Mutating a minibinder against a glyoxalase

The target was a glyoxalase from Mycobacteriaceae.

Target sequence: MSVVRVNFLPEFHFGDDAVLLTVDGDGLKTFMSALEQAMRTDSSQLLHDGVEHQFHIEPGTASAELSPGRVVWRLDAAKAAEIADDLAALSAPRDGGKTAGHFYVDMTTPADTLVISRDEYTDITYPWVSPPQTL

Starting minibinder: SSVREEVERYYRELLSSEEGRRFIEELARNYGESVEEIRRILREIFEELKRRGIPVYFDLDIDISVRAFLKKLRQ

Backbone model:
């Protein structure tokens, strides 16, 4: 099964919360395809491993709202393009055939930081933690 | 062992191993800082983690922490 996982990481050092998107190579392609479809048609959906990802392109937004079994991505066009560019960079060949890497994206809700991580600790699952604003 | 003791053990291993040295050098490159500055930042981070009882699971956790520290410092 390919990997597309989203976790809320509360108080992740120095009191900064973060959202972590973890993908492997196949999961990256799947997530990027759904995001790019939303960029063309203002919305898209992805069902992966029982989790529904909803994408909405909306002016002035940058959020990844998490609930059990669902992630709602609300991104303005510039933010969606930034994330798509980061995913494309992670998919590109790198020195020594290395595939692991990550990027940081400034977001607003539920945390100021989204971490986009490929092939880093994909066999490890963080415990589920509900963000305070999505209860 | 306590979370504080585990955090201290992780920190000592990070500073004393070849793998840890390479990781610190990568952090310095990635964030445009000297190795000495990264070591100083790591000391601040690990003292805070010990004080707060916050576990460290993986090197990604440390990378995220360094970024957060630099973001606050550069404000």
């Amino acid at each position: 099964m390919s990997v597309v996982r989203v976790n809320f990481l509360p108080e992740f050092h120095f009191g900064d919360d973060a959202v972590l998107l973890t993908v492997d190579g196949d999961g990256l392609k799947t997530f990027m395809s759904a995001l790019e479809q939303a960029m063309r048609t203002d919305s898209s959906q992805l069902l992966h491993d029982g989790v529904e990802h909803q994408f909405h392109i909306e002016p002035g937004t940058a959020s990844a709202e998490l609930s059990p079994g669902r992630v709602v991505w609300r991104l303005d066009a510039a933010k969606a393009a930034e994330i798509a560019d980061d995913l494309a960079a992670l998919s590109a060949p790198r020195d020594g055939g290395k595939t692991a890497g990550h990027f940081y994206v400034d977001m607003t809700t539920p945390a100021d930081t989204l971490v986009i991580s490929r092939d880093e600790y994909t066999d490890i699952t963080y415990p589920w933690v509900s963000p305070p604003q999505t209860l | 062992s306590s979370v504080r003791e585990e955090v201290e053990r992780y920190y000592r291993e990070l500073l004393s191993s070849e793998e840890g040295r390479r990781f610190i050098e990568e952090l310095a490159r990635n964030y445009g800082e000297s190795v000495e500055e990264i070591r100083r930042i790591l000391r601040e981070i690990f003292e805070e983690l010990k004080r707060r009882g916050i576990p460290v699971y993986f090197d990604l956790d440390i990378d995220i922490s360094v970024r957060a520290f630099l973001k606050k410092l550069r404000q």

All structures and binding effects described here came from computation rather than measurement.

1. The mutant p.Arg52Phe/p.Asp59Gly/p.Leu60Arg came out behind the starting design in the prediction and was dropped. Binder Leu60 had rested against target His102 and Tyr121, while binder Arg52 only grazed target Glu11 and binder Asp59 had no steady partner. The mutant could not be placed reliably on the target. A charge at position 60 may have suited that aromatic patch poorly, although any of the mutations could have been responsible.

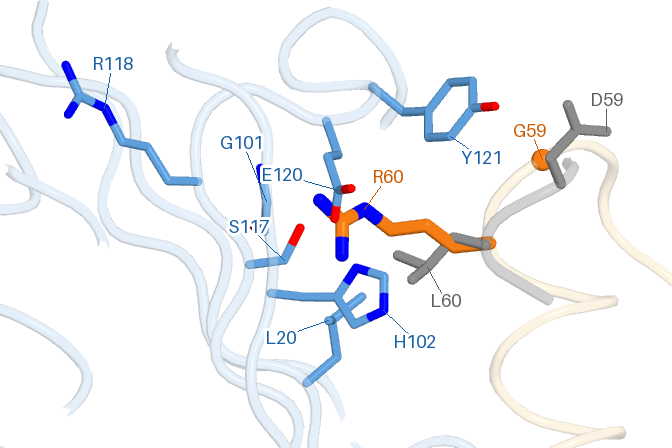
The mutations p.Asp59Gly/p.Leu60Arg are laid onto the earlier pose, with old side chains gray, new ones orange and target residues, including His102, Glu120 and Tyr121, blue. Here and below, any dashes link polar atoms that lie close in one sampled model; the description keeps to bonds found in a majority of the models.

2. The predicted effect of p.Asp63Glu was negative, so the starting design stayed. Binder Asp63, in helix 4, had hydrogen-bonded to target His102 and Tyr104, but with glutamate no dependable binding mode emerged. Glutamate keeps the charge and adds a methylene group, which suggested that these bonds depended on side-chain length.

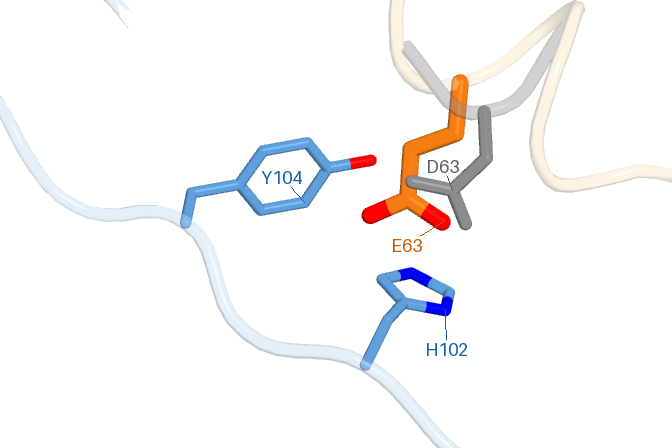
The p.Asp63Glu mutation is shown beside target His102 and Tyr104.

3. The p.Ile54Met mutation was expected to help, and the mutant became the best design so far. Ile54, in a binder loop, had made no lasting target contact, whereas methionine lay against target His13 and Phe14, probably because its longer, unbranched chain could reach them. Binder Leu49 and Arg52 also gained contact with target Phe14 as binder Ile45 lost it, and binder Asp61 gave up a backbone hydrogen bond to target His13.

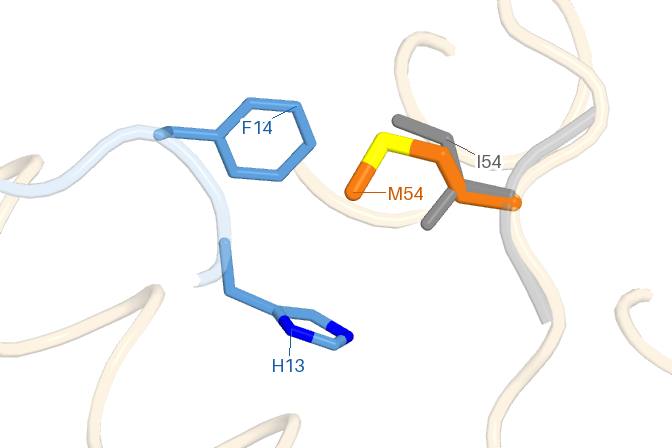
The p.Ile54Met site is shown near target His13 and Phe14, with the old binder laid onto the new pose.

4. With p.Lys72Tyr, the binder came out far behind the best design so far in the prediction, and lysine was retained. Binder Lys72, in helix 4, had hydrogen-bonded to the backbone of target Phe14. The mutant had no convincing placement, perhaps because a rigid aromatic ring could not present a donor where the flexible lysine had.

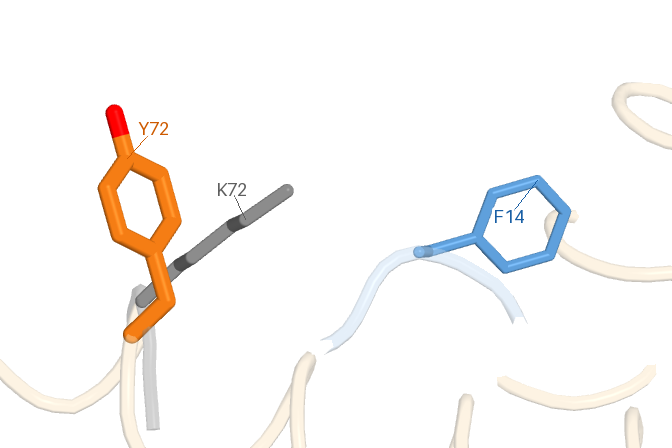
The p.Lys72Tyr mutation is overlaid on the earlier pose beside target Phe14.

5. The p.Arg43Glu mutation was expected to hurt and was not kept. Neither side chain at this position in binder helix 3 touched the target steadily. Binder Leu49, Arg52 and Met54 lost contact with target Phe14, while other contacts appeared, including binder Ile45 against that ring. The charge reversal may have acted indirectly, but contacts at the mutated site offered no explanation.

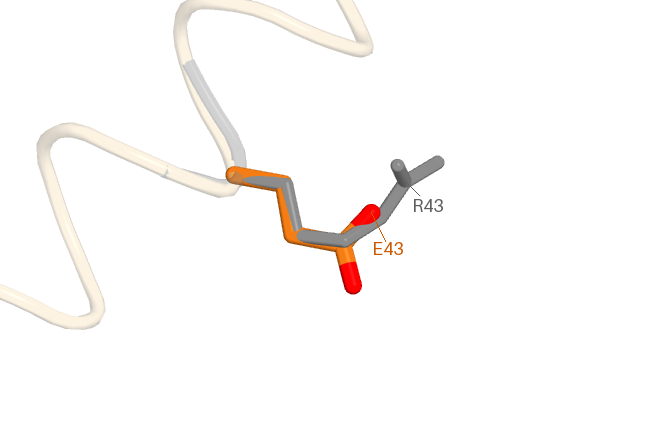
The p.Arg43Glu site is shown with the old binder laid onto the new pose and no target residue close enough to draw.

6. For p.Ile64His, the predicted effect was roughly neutral, and isoleucine stayed. Binder Ile64, in helix 4, had touched target Phe12, His13 and Tyr104, with a backbone hydrogen bond to the last. Histidine lost the His13 contact, kept the others and hydrogen-bonded to the backbone of target Phe12, while binder Leu60 reached target Tyr104. The gains and losses apparently balanced.

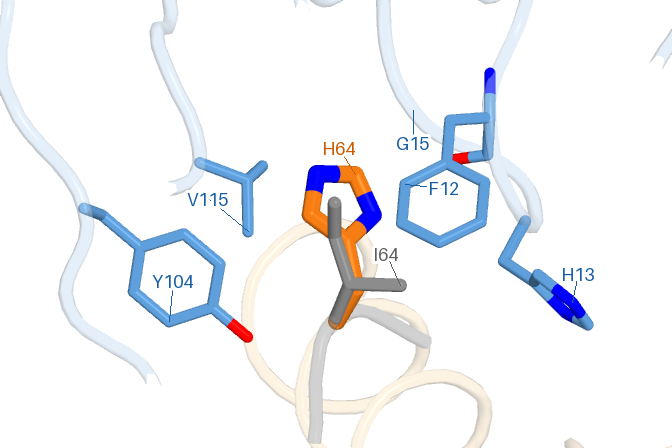
The p.Ile64His mutation is shown among target Phe12, His13, Tyr104 and Val115.

7. The mutant p.Ile64Tyr/p.Arg67Trp came out behind in the prediction and was set aside. Binder Ile64 and Arg67 had both leaned on target Tyr104 from neighboring turns of helix 4, and their replacements left the binding mode uncertain. The bulky rings may have crowded this surface, though neither was tested alone.

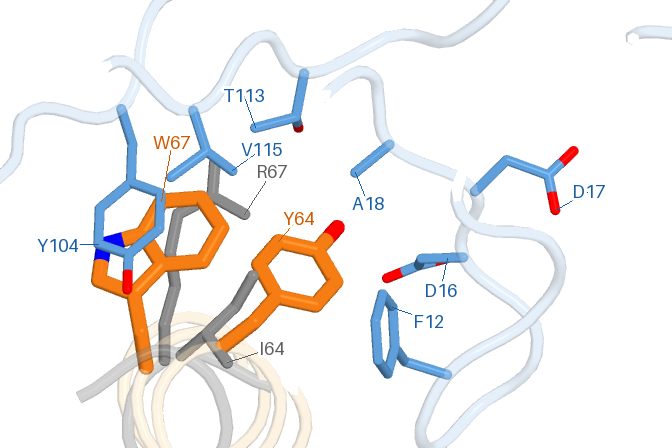
The mutations p.Ile64Tyr/p.Arg67Trp are shown near target Phe12, Tyr104, Thr113 and Val115.

8. The predicted effect of p.Pro55Glu/p.Phe58Tyr was strongly negative, and both were discarded. In the binder loop, Pro55 had just brushed target His13, and Phe58 had lain against target Glu120, Tyr121 and Ile124. No reliable complex was obtained. Losing proline may have loosened the loop, or the added hydroxyl may have fitted poorly.

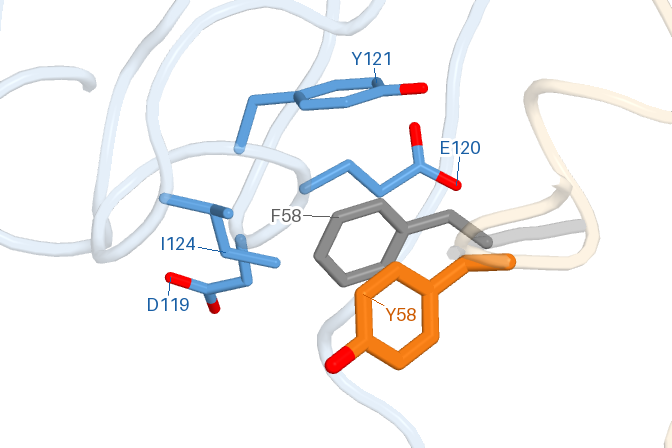
The p.Phe58Tyr mutation is laid onto the earlier pose near target Glu120, Tyr121 and Ile124.

9. Together, p.Arg52Ser/p.Asp63Glu/p.Ile64Arg were expected to hurt badly and were not adopted. The original binder residues had supplied, respectively, packing against target Phe14, hydrogen bonds to target His102 and Tyr104, and nonpolar contact around target Phe12. The mutant's position on the target was unresolved. Glutamate at 63 had already been unfavorable alone, and a long, charged side chain at 64 may have added to the cost.

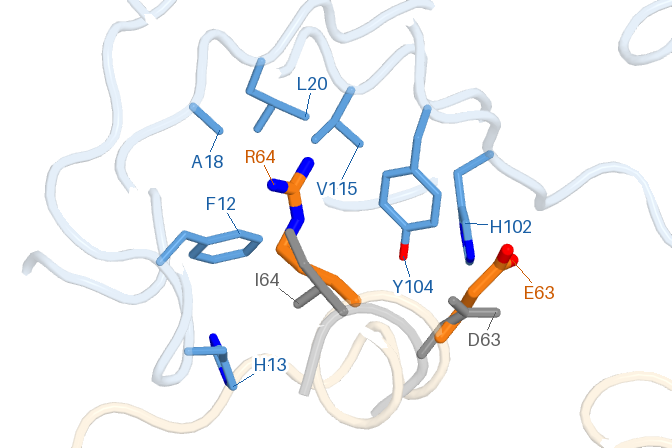
The mutations p.Asp63Glu/p.Ile64Arg are overlaid on the earlier pose with target Phe12, His13, His102 and Tyr104.

10. In the prediction, p.Glu48Ile/p.Arg67Leu came out far behind, leaving the best design so far unchanged. Binder Glu48 had rested on target Phe14, and binder Arg67 on target Tyr104; the mutant gave no trustworthy arrangement. Long charged side chains can pack against rings while keeping their tips in water, a role that branched hydrophobic residues may have failed to fill.

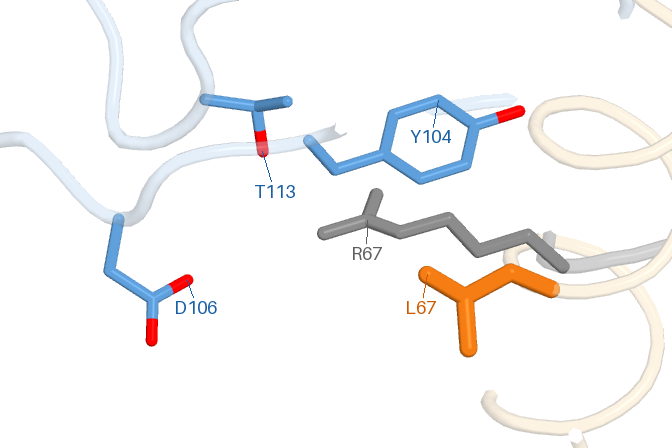
The p.Arg67Leu mutation is laid onto the earlier pose beside target Tyr104, Asp106 and Thr113.

11. The predicted effect of p.Phe58Ala/p.Leu60Met was positive, and both joined Met54 in the best design so far. Binder Ala58 still touched target Glu120 and Tyr121 but no longer reached Ile124. Binder Met60 kept target His102, Val115 and Tyr121, exchanging Phe12 and Glu120 for Tyr104. Binder Asp61 gained a backbone hydrogen bond to target Tyr121. Removing the ring may have let this segment settle closer, but the mutations were not separated.

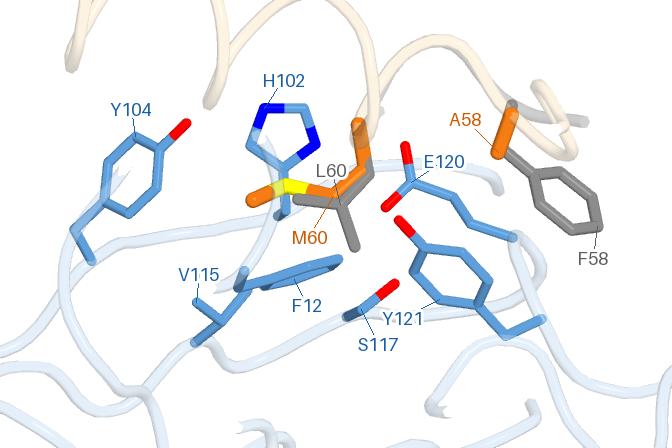
The mutations p.Phe58Ala/p.Leu60Met are shown with target His102, Tyr104, Val115, Glu120 and Tyr121.

12. The combination p.Glu48Arg/p.Ala58Arg was expected to hurt and was dropped. Binder Arg48 still touched target Phe14, and binder Arg58 formed a salt bridge with target Asp123 and a hydrogen bond to the backbone of target Glu120. However, the binder shifted, and its Leu49, Arg52 and Met54 came away from target Phe14. The new polar bonds seemingly did not repay that lost packing.

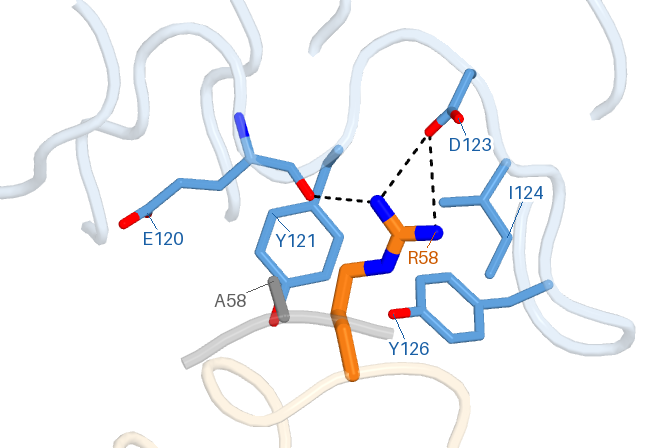
The p.Ala58Arg mutation is shown near target Glu120, Tyr121, Asp123 and Ile124.

13. The mutant p.Arg52Glu/p.Met54Ile/p.Asp61Lys had a strongly negative predicted effect and was not kept. Binder Arg52 and Met54 had covered target Phe14, and binder Asp61 had hydrogen-bonded to target His13 and Tyr121. No clear binding mode remained. Undoing the helpful methionine probably contributed, and lysine could not accept hydrogen bonds through its side chain as aspartate could.

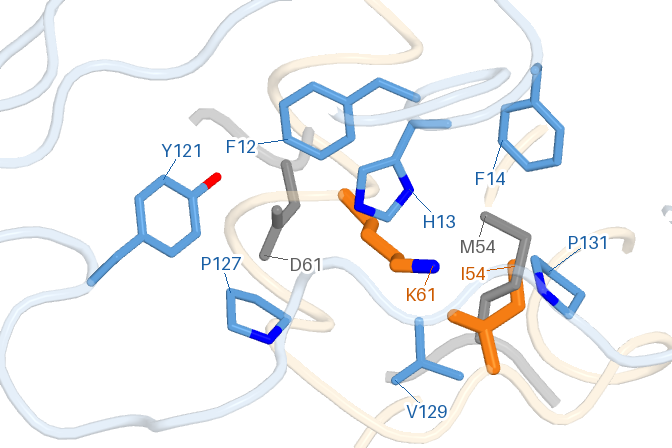
The mutations p.Met54Ile/p.Asp61Lys are overlaid on the earlier pose near target His13, Phe14 and Tyr121.

14. Carrying p.Arg52Tyr/p.Tyr57Phe/p.Asp63Asn, the binder came out far behind in the prediction, so none was retained. Tyr57 in the binder loop had contacted target Tyr121, Ile124 and Pro127, while binder Arg52 met target Phe14 and binder Asp63 bonded to target His102 and Tyr104. The mutant could not be positioned with confidence. Even losing a hydroxyl at 57 or a charge at 63 may have mattered, though the ring at 52 was equally suspect.

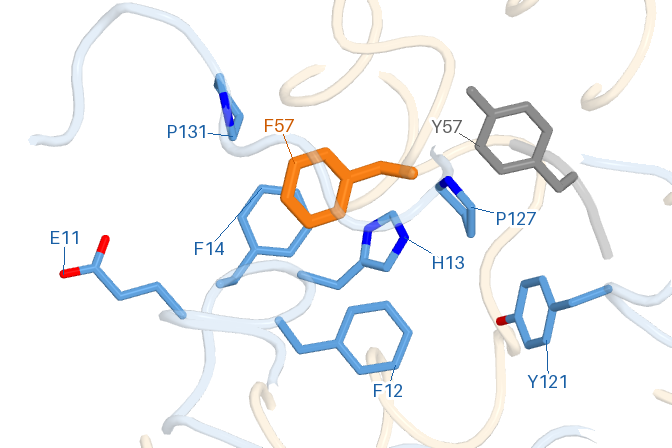
The p.Tyr57Phe mutation is laid onto the earlier pose with target His13, Tyr121 and Pro127.

15. The mutations p.Leu49Tyr/p.Arg52Pro were expected to hurt considerably and were discarded. Binder Leu49 and Arg52 had both pressed on target Phe14 from helix 3, and the mutant lacked a credible placement. Proline may have disrupted the helix, or the tyrosine hydroxyl may have been awkward to bury.

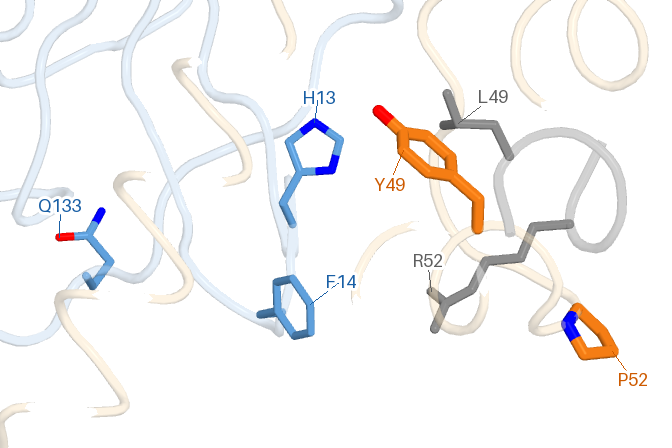
The mutations p.Leu49Tyr/p.Arg52Pro are shown beside target His13, Phe14 and Gln133.

16. The mutant p.Leu49Phe/p.Met60Leu/p.Ile64Ala came out ahead in the prediction and was adopted. Binder Phe49 reached target His13 as well as Phe14. Restored binder Leu60 added contact with target Phe12 and a backbone hydrogen bond to target Glu120. Binder Ala64 stopped packing against target Tyr104 but kept its backbone bond there. Meanwhile, binder Met54 lost target His13, and binder Asp61 lost its backbone bond to target Tyr121. Redistributing bulk may have improved the fit, though no single mutation could be credited.

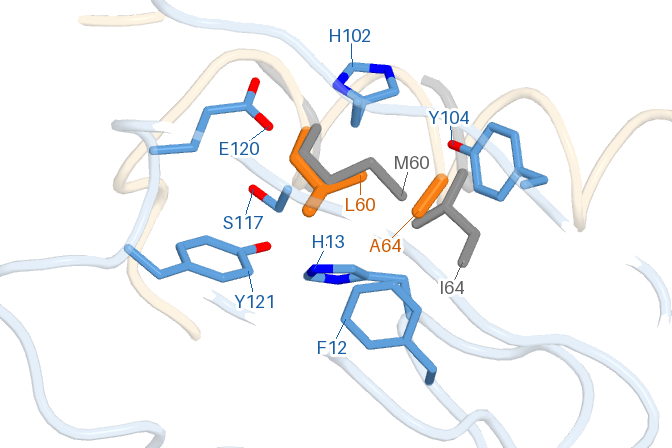
The mutations p.Met60Leu/p.Ile64Ala are shown among target Phe12, His13, Tyr104, Glu120 and Tyr121.

This last mutant was the best overall and came out far ahead of the starting design in the prediction, with a confidently modelled interface. Its net mutations were p.Leu49Phe/p.Ile54Met/p.Phe58Ala/p.Ile64Ala.

Final sequence: SSVREEVERYYRELLSSEEGRRFIEELARNYGESVEEIRRILREIFEEFKRRGMPVYADLDIDASVRAFLKKLRQ

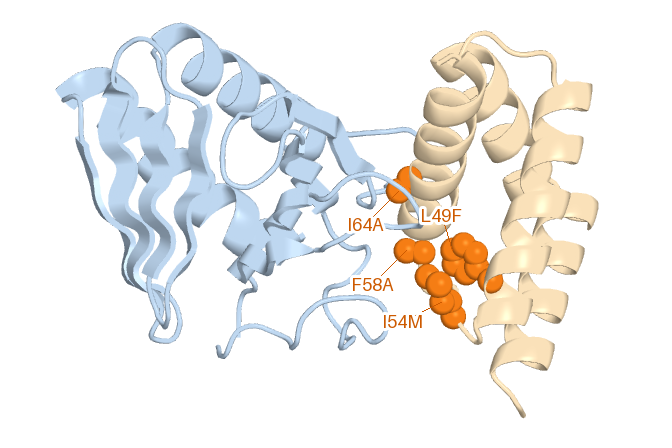
The final complex is shown with the target pale blue, the binder pale orange and side chains that differ from the start as orange spheres.

The predictions favored a binder that surrounded target Phe14 with its own Glu48, Phe49, Arg52 and Met54, while its Lys72 bonded to the target backbone there. The long, flexible methionine was the only gain shown in isolation. Along binder helix 4, they favored a nonpolar side chain at 60 against target Phe12, His102, Tyr104, Val115 and Tyr121, and short acidic ones at 61, for target His13 and Tyr121, and at 63, for target His102 and Tyr104. Alanine served at binder positions 58 and 64, at least alongside the accompanying mutations. Binder Tyr57 and Arg67 supplied further packing, and binder Lys71 formed a salt bridge with target Asp16.

The predictions disfavored lengthening binder Asp63, putting tyrosine at 72 and reversing the charge at 43. With less certainty, since the mutations came in groups, they also argued against positive charges at 60, 61 or 64, large rings at both 64 and 67, proline in helix 3, and new polar bonds gained at the expense of packing around target Phe14.